# Fitting a minibinder to an actinomycete ABC transporter related protein

How does a small helical protein cover a surface that mixes oily side chains with charged ones? Burying nonpolar surface is generally favorable, but shutting a charge or hydrogen-bonding group away from water is costly unless it finds a partner. The site considered here, on an ABC transporter related protein from Actinomycetes, poses this problem with aromatic and aliphatic residues set among arginines. The structures and binding outcomes that follow all come from computation, and none has been measured.

Target sequence: MAEDAAGAALEVRGLTAGYGSLAVIHDVSFSVGRGEIVGLLGRNGAGKTTTLMAIAGFLGRYGGEVRVDGTPLVGPAYRRSRGQVGIVLEGRSTFPSLTVRQNLQLAGAPVDEAVELFPELRTKLPLKAGVLSGGEQQMLALARTVGRHPTVLLIDELSFGLAPAVSERILERLRAVATALSAGVVLVEQHIHFAASFVDRALIMNEGLVRAEIPAAELAARESEIERLYLGGVDEAA

Starting binder: MLEELSREELEELIREALEERPDVEDPFYLLYLVQIIVGEKIRERGKKPPKDAEDIVMEYMAERLKEALDEWEERERR

In silico complex, binder last:
Amino acid sequence: MAEDAAGAALEVRGLTAGYGSLAVIHDVSFSVGRGEIVGLLGRNGAGKTTTLMAIAGFLGRYGGEVRVDGTPLVGPAYRRSRGQVGIVLEGRSTFPSLTVRQNLQLAGAPVDEAVELFPELRTKLPLKAGVLSGGEQQMLALARTVGRHPTVLLIDELSFGLAPAVSERILERLRAVATALSAGVVLVEQHIHFAASFVDRALIMNEGLVRAEIPAAELAARESEIERLYLGGVDEAA
Amino acid sequence: MLEELSREELEELIREALEERPDVEDPFYLLYLVQIIVGEKIRERGKKPPKDAEDIVMEYMAERLKEALDEWEERERR
């Protein structure tokens, strides 16, 4: 873990953050390699979205450090995230009443490059984003984000509310993009089954703490253990 | 148990949030910040957001951004 930090796309070191005086995540540490997808798994309320927001700098840090490409991220998110960190939050990633083209233009994502990466959007450019299918809306959210060639992608529940086949297609596209950009990806998901096929390893969160780090190959075999971590933390007895 | 914030009250909070962040140029970062700020303001008032609060925020901001996009396109034609 520590030896891979010099070549990592993202390093999170002892991160503690929350809202006002209330810490929500505590001493969170992990790294993400270039082209690597790390899953951040847990139930709603485990601290997953708070972790993404703290990394991106939308929340003040009570402690710890975040490095992107070996350089500490300091200061507000909108200054320190200039092109290096792309973020897609659940439900807040596009402007539905603007066209697909307008969403890409506002993001500073070159339209031609975006539709090359996501060909499904080419015929949709003049349409309002709100009339797109759920899968197409998620593709637009990715397209607007990756068009600036970020080093780190922070993605909150990309597959939520989508049919399994659509989710699989979008996650396969995410893998291809992560490889093409050599980007480090943190993918927040709740469902172990979706994550197991698309991440390289997973961090299990409960109550603002990382409880386990599990290679993708072991996720299915350890599903019962992971579900117990989701529900009761380390203190629960059957 | 909490009373819902009215649409008019929500729009006022959006305006307040935008006035608090005049230095943010990236519209998607601004959208995220406005949603965070408005959420905090609703909680401070002891109310809950209307069911469609996120849609209202996005629509409010989209209308302002569309005006800027239209002005940009008009200048490009000159």

The binder meets the target through its second and third helices and a nearby loop. Every substitution is made in the binder, and each variant is compared with the working design, the best one up to that point.

## 1. Position 23

In the loop, D23 forms a salt bridge with the target's R79 and hydrogen-bonds to its Y78. What does D to V at position 23 do?

Result: Predicted affinity is about the same, so the starting binder remains the working design. Valine makes no steady target contact, which suggests that the polar links contribute little, perhaps because water competes for them.

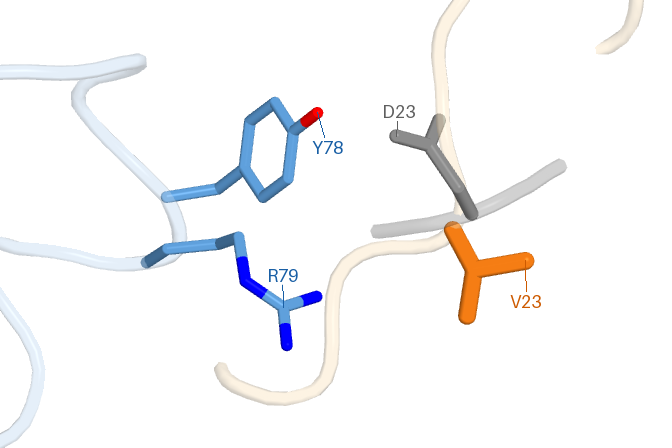
D to V at position 23 near target Y78 and R79, with the old side chain gray, the new one orange and target residues blue. The close-ups each come from a single predicted structure, whose polar contacts are dashed; the text goes by what most predictions agree on, which may be fewer bonds.

## 2. Position 32

Y32, in helix 2, lies against the target's F58, I87, L89 and R92, and hydrogen-bonds to R144 and the L89 backbone. How does Y to M at position 32 fare?

Result: The variant scores about level and is not adopted. Methionine loses the hydrogen bonds but still touches F58, I87 and L89, so filling this nonpolar patch may be the main job here.

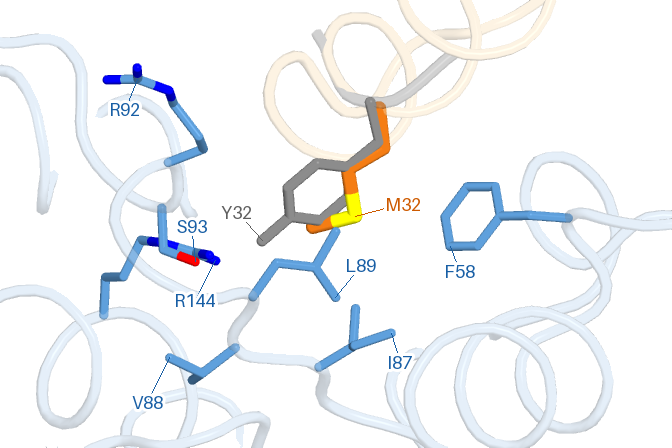
Y to M at position 32, with target F58, I87, L89, R92 and R144.

## 3. Positions 29 and 54

Y29, in helix 2, touches the target's F58, A77, Y78, S81 and I87 and hydrogen-bonds to the V85 backbone. E54, in helix 3, forms a salt bridge with target R92. What follows from Y to F at position 29 with E to H at position 54?

Result: The modelled interaction gets weaker, and both are dropped. Phenylalanine, lacking the hydroxyl, shifts toward target M53 and L89 and leaves Y78, while histidine only grazes G91. Either change could be responsible.

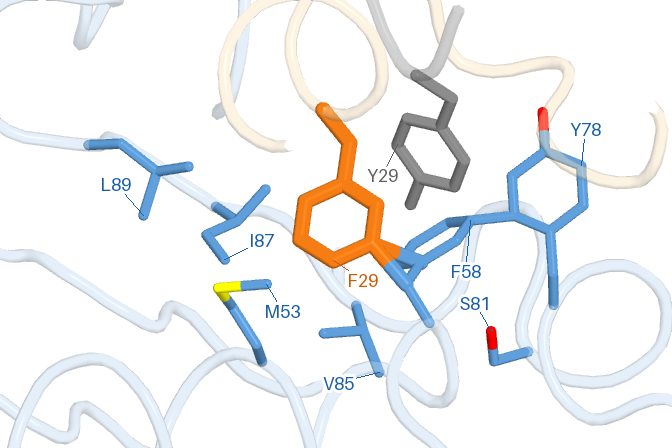
Y to F at position 29, with target M53, F58, Y78, V85, I87 and L89.

## 4. Position 27

P27, early in helix 2, rests against the target's L106. What is the effect of P to L at position 27?

Result: The substitution is predicted to diminish binding and is left behind. Leucine touches L106 too, so the contacts offer little explanation. Proline's rigid ring may help shape the start of the helix.

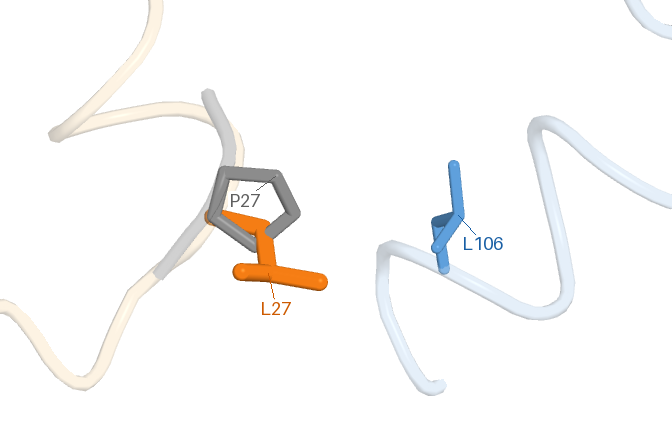
P to L at position 27, beside target L106.

## 5. Position 23

D23 still pairs with the target's Y78 and R79. Does D to E at position 23, which lengthens the acid by one carbon, make a difference?

Result: Predicted affinity hardly moves, and aspartate stays. Glutamate merely brushes Y78 and forms no salt bridge. As with valine, the bridge appears dispensable.

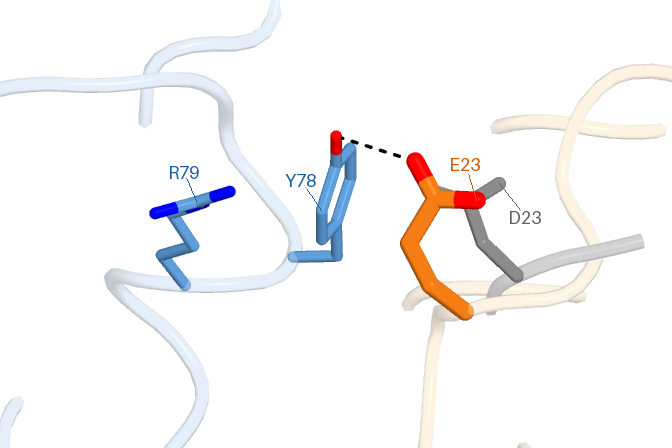
D to E at position 23, with target Y78 and R79.

## 6. Position 58

The binder's M58, in helix 3, leans on P96 in a target loop. How does the shorter, branched side chain of M to T at position 58 compare?

Result: This variant scores above the starting binder and becomes the working design. Threonine touches target F95, while the binder's Y29 loses its links to target A77 and V85. A compact residue may fit this loop better, but methionine also reached F95 in variants 1 and 4, so that contact alone does not explain the gain.

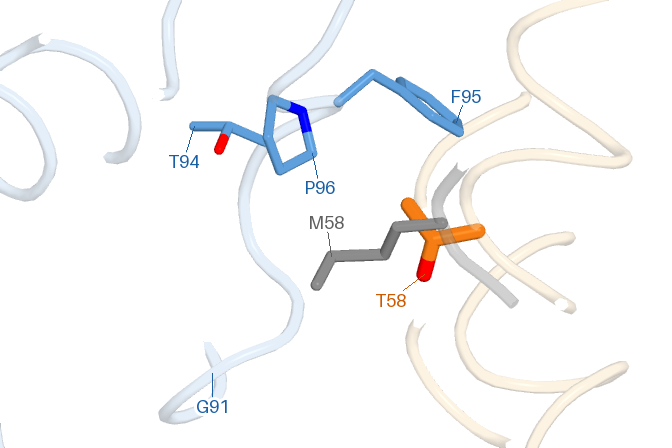
M to T at position 58, with target G91, T94, F95 and P96.

## 7. Positions 23 and 69

D23 now contacts only Y78 on the target, and L69, in helix 3, lies against target Q102 and L106. What comes of D to A at position 23 with L to Q at position 69?

Result: Predicted affinity is lower, and neither is kept. Alanine scarcely reaches Y78, and glutamine skims Q102 and Q105 while losing L106. Since position 23 has tolerated other changes, the lost leucine contact is the likelier cause.

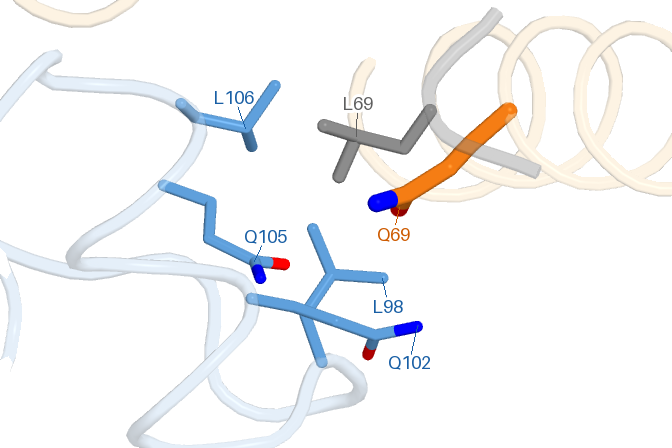
L to Q at position 69, with target L98, Q102, Q105 and L106.

## 8. Positions 59 and 65

In helix 3, E59 hydrogen-bonds to the target's S97, and L65 spans its F95 and L106. How does the binder respond to E to W at position 59 with L to N at position 65?

Result: The pair is computed to be unfavorable and is discarded. Tryptophan hardly meets S97, and asparagine keeps L106 but loses F95. A small amide probably covers these oily residues poorly, though the lost hydrogen bond may count too.

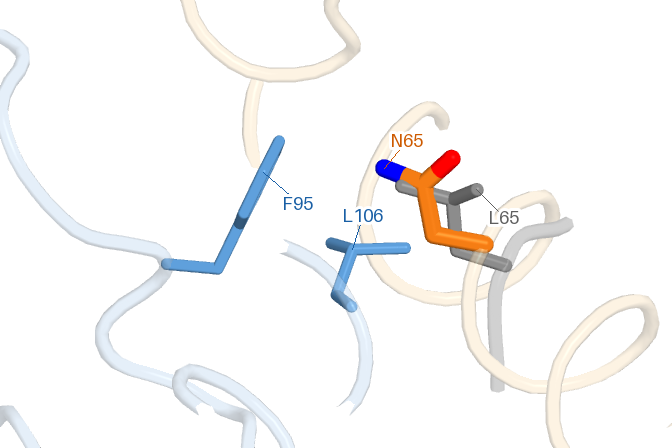
L to N at position 65, with target F95 and L106.

## 9. Positions 61 and 65

M61, in helix 3, lightly touches the target's F95, while L65 contacts both F95 and L106. What happens with M to G at position 61 and L to F at position 65?

Result: The variant scores far below the working design and is set aside. Glycine has no steady contact, phenylalanine reaches only F95, and the contacts around target R92 rearrange. Glycine may loosen the helix, or the rigid ring may fit badly, and this variant cannot separate the two.

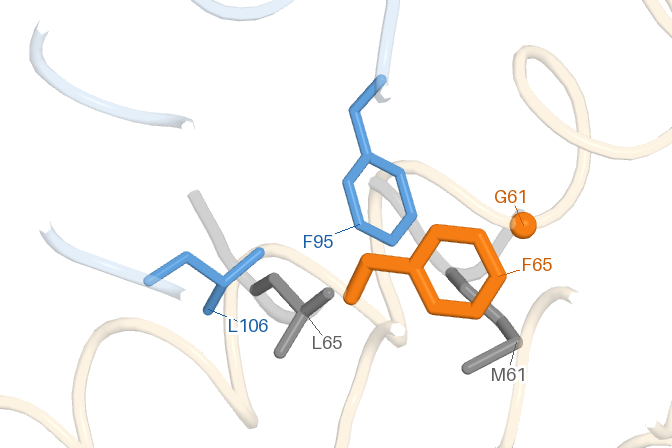
L to F at position 65 and M to G at position 61, with target F95 and L106.

## 10. Positions 24 and 27

V24, in the loop, touches the target's Y78, and P27 touches its L106. Where do V to F at position 24 and P to E at position 27 lead?

Result: Modelled binding weakens, so the working design stands. Both new residues keep the old partners, but the binder's A62 loses target F95. The outcome fits a preference for proline at position 27, although the bulkier residue at 24 could contribute.

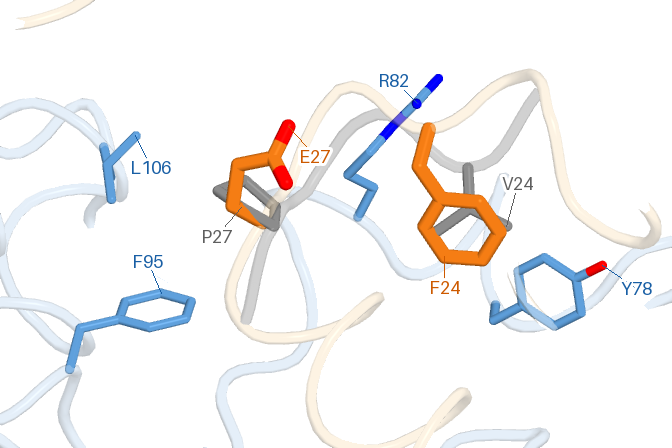
P to E at position 27 and V to F at position 24, with target Y78, R82, F95 and L106.

## 11. Positions 29 and 59

Y29 now lies against the target's F58 and Y78 and hydrogen-bonds to the backbone of A56 and G57. E59 hydrogen-bonds to target S97. What do Y to W at position 29 and E to D at position 59 bring?

Result: Together they are predicted to boost binding, and both enter the working design. Tryptophan spreads across target A56, F58, A77, Y78, V85 and I87, while aspartate only grazes S97. Fuller coverage of this nonpolar patch is a plausible reason, though neither substitution is tested alone.

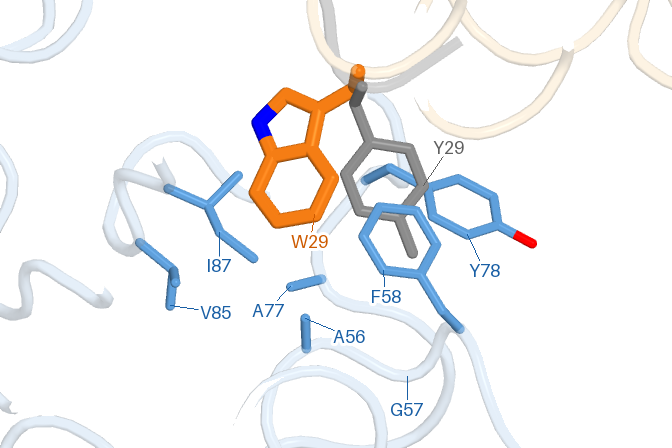
Y to W at position 29, with target A56, F58, A77, Y78, V85 and I87.

## 12. Positions 32 and 62

Y32 now touches the target's F58, I87, V88 and L89, with hydrogen bonds to S93, R144 and the L89 backbone. A62, in helix 3, sits against target F95 and L98. How do Y to D at position 32 and A to L at position 62 fare?

Result: Predicted affinity is much lower, and both are rejected. Aspartate retains only F58 and L89, and leucine loses F95. Unlike methionine, aspartate puts a charge against the oily patch, which is probably costly. Leucine may also be too large for its spot.

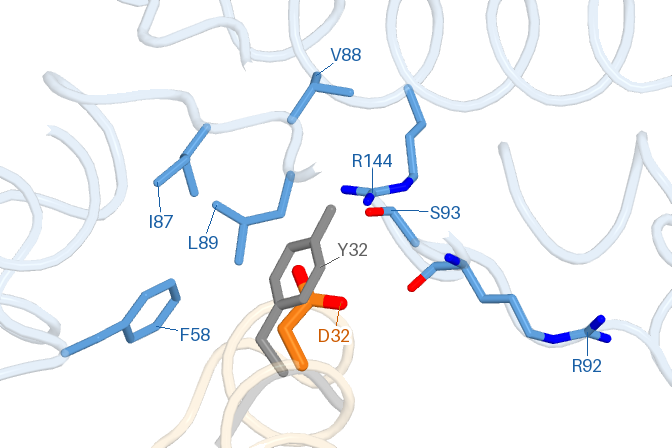
Y to D at position 32, with target F58, I87, L89, S93 and R144.

## 13. Positions 33 and 35

In helix 2, L33 touches the target's F58 and Y78, while Q35 lies along its R92 and hydrogen-bonds to that residue's backbone. What changes with L to F at position 33 and Q to H at position 35?

Result: The variant scores below the working design and goes no further. Phenylalanine loses Y78, histidine loses the hydrogen bond, and the binder's W29 loses target V85. The rings may adapt less well than the flexible side chains they replace.

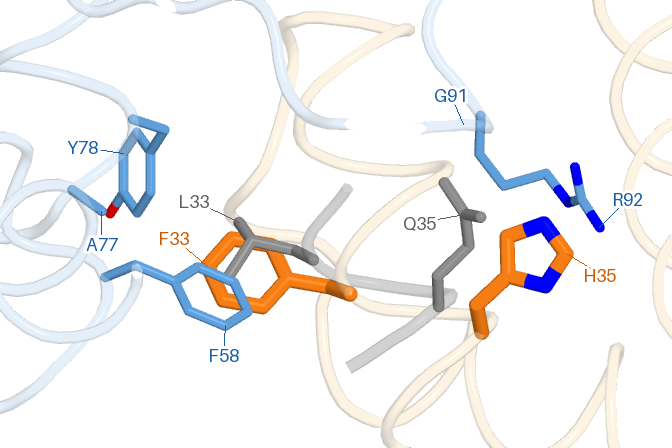
L to F at position 33 and Q to H at position 35, with target F58, Y78 and R92.

## 14. Positions 54 and 62

E54 forms its salt bridge with the target's R92, and A62 contacts target F95 and L98. What is the outcome of E to D at position 54 with A to I at position 62?

Result: The combination is computed to be unfavorable and is not retained. Aspartate touches R92 without a salt bridge. Isoleucine keeps both partners, but the binder's W29 and L33 lose target Y78. Extra bulk at 62 may shift the binder, though the shorter acid could share the blame.

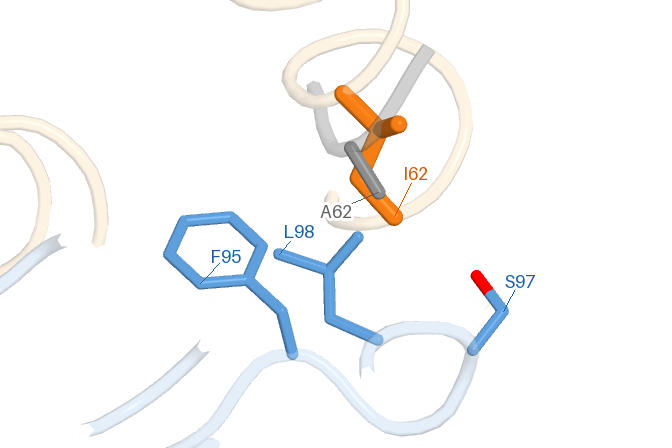
A to I at position 62, with target F95, S97 and L98.

## 15. Positions 62 and 65

A62 and L65 together cover the target's F95, L98 and L106. What do A to S at position 62 and L to R at position 65 do to this contact?

Result: The modelled interaction gets much weaker, and the working design is unchanged. Serine hydrogen-bonds to the backbone of target S97 and L98, and arginine still touches F95 and L106. Those new bonds probably cannot repay the cost of placing polar and charged groups on a nonpolar surface.

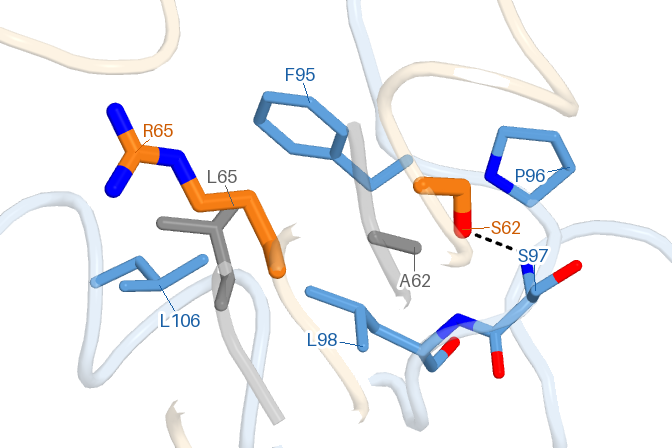
A to S at position 62 and L to R at position 65, with target F95, S97, L98 and L106.

## 16. Positions 22 and 54

P22, in the loop, has no steady target contact, and E54 still pairs with the target's R92. How does P to A at position 22 with E to L at position 54 compare?

Result: Predicted affinity is higher, and both are carried forward. Alanine also stays clear of the target, while leucine lies against R92 without a salt bridge. Elsewhere, the binder's E25 gains a salt bridge with target R82, and its L31 reaches target T94. Leucine may suit the arginine's hydrocarbon stem, or alanine may let the loop settle differently.

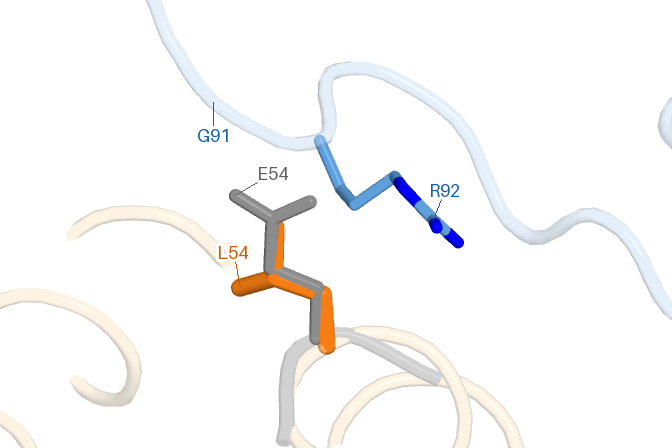
E to L at position 54, with target G91 and R92.

## What this target wants

Variant 16 is the best design overall. It scores far above the starting binder, and its predicted interface is confident. It carries P to A at position 22, Y to W at position 29, E to L at position 54, M to T at position 58 and E to D at position 59.

Final binder: MLEELSREELEELIREALEERADVEDPFWLLYLVQIIVGEKIRERGKKPPKDALDIVTDYMAERLKEALDEWEERERR

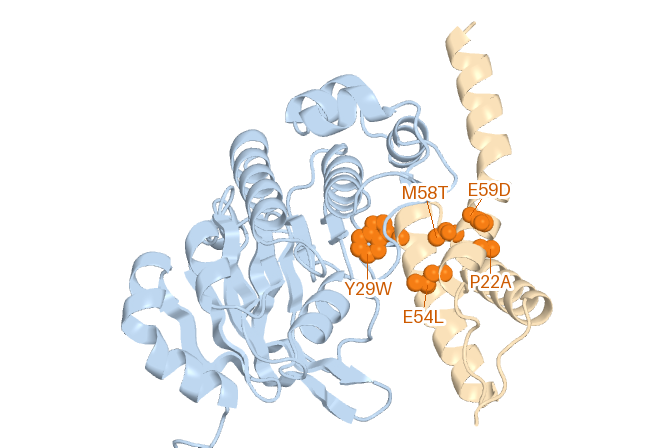
The final complex, with the target pale blue, the binder pale orange and the side chains that differ from the start as orange spheres.

The predictions favor nonpolar coverage of two target patches. Around the target's F58, Y78 and I87, they favor tryptophan at binder position 29, tyrosine or methionine at 32 and leucine at 33. Around its F95, L98 and L106, they favor proline at 27, alanine at 62, leucine at 65 and 69, and threonine at 58, the only gain traced to a single substitution. The binder's F28 also sits centrally on this patch, but is never varied.

Salt bridges appear more negotiable. Position 23 tolerates losing one, and the best design meets target R92 with leucine at 54, alongside a hydrogen bond from binder Q35 and a salt bridge from binder D55.

The predictions argue against replacing the proline at 27. With the caution that the evidence comes from paired substitutions, they also disfavor a charge at 32, polar residues at 65 or 69, anything larger than alanine at 62, and glycine within helix 3.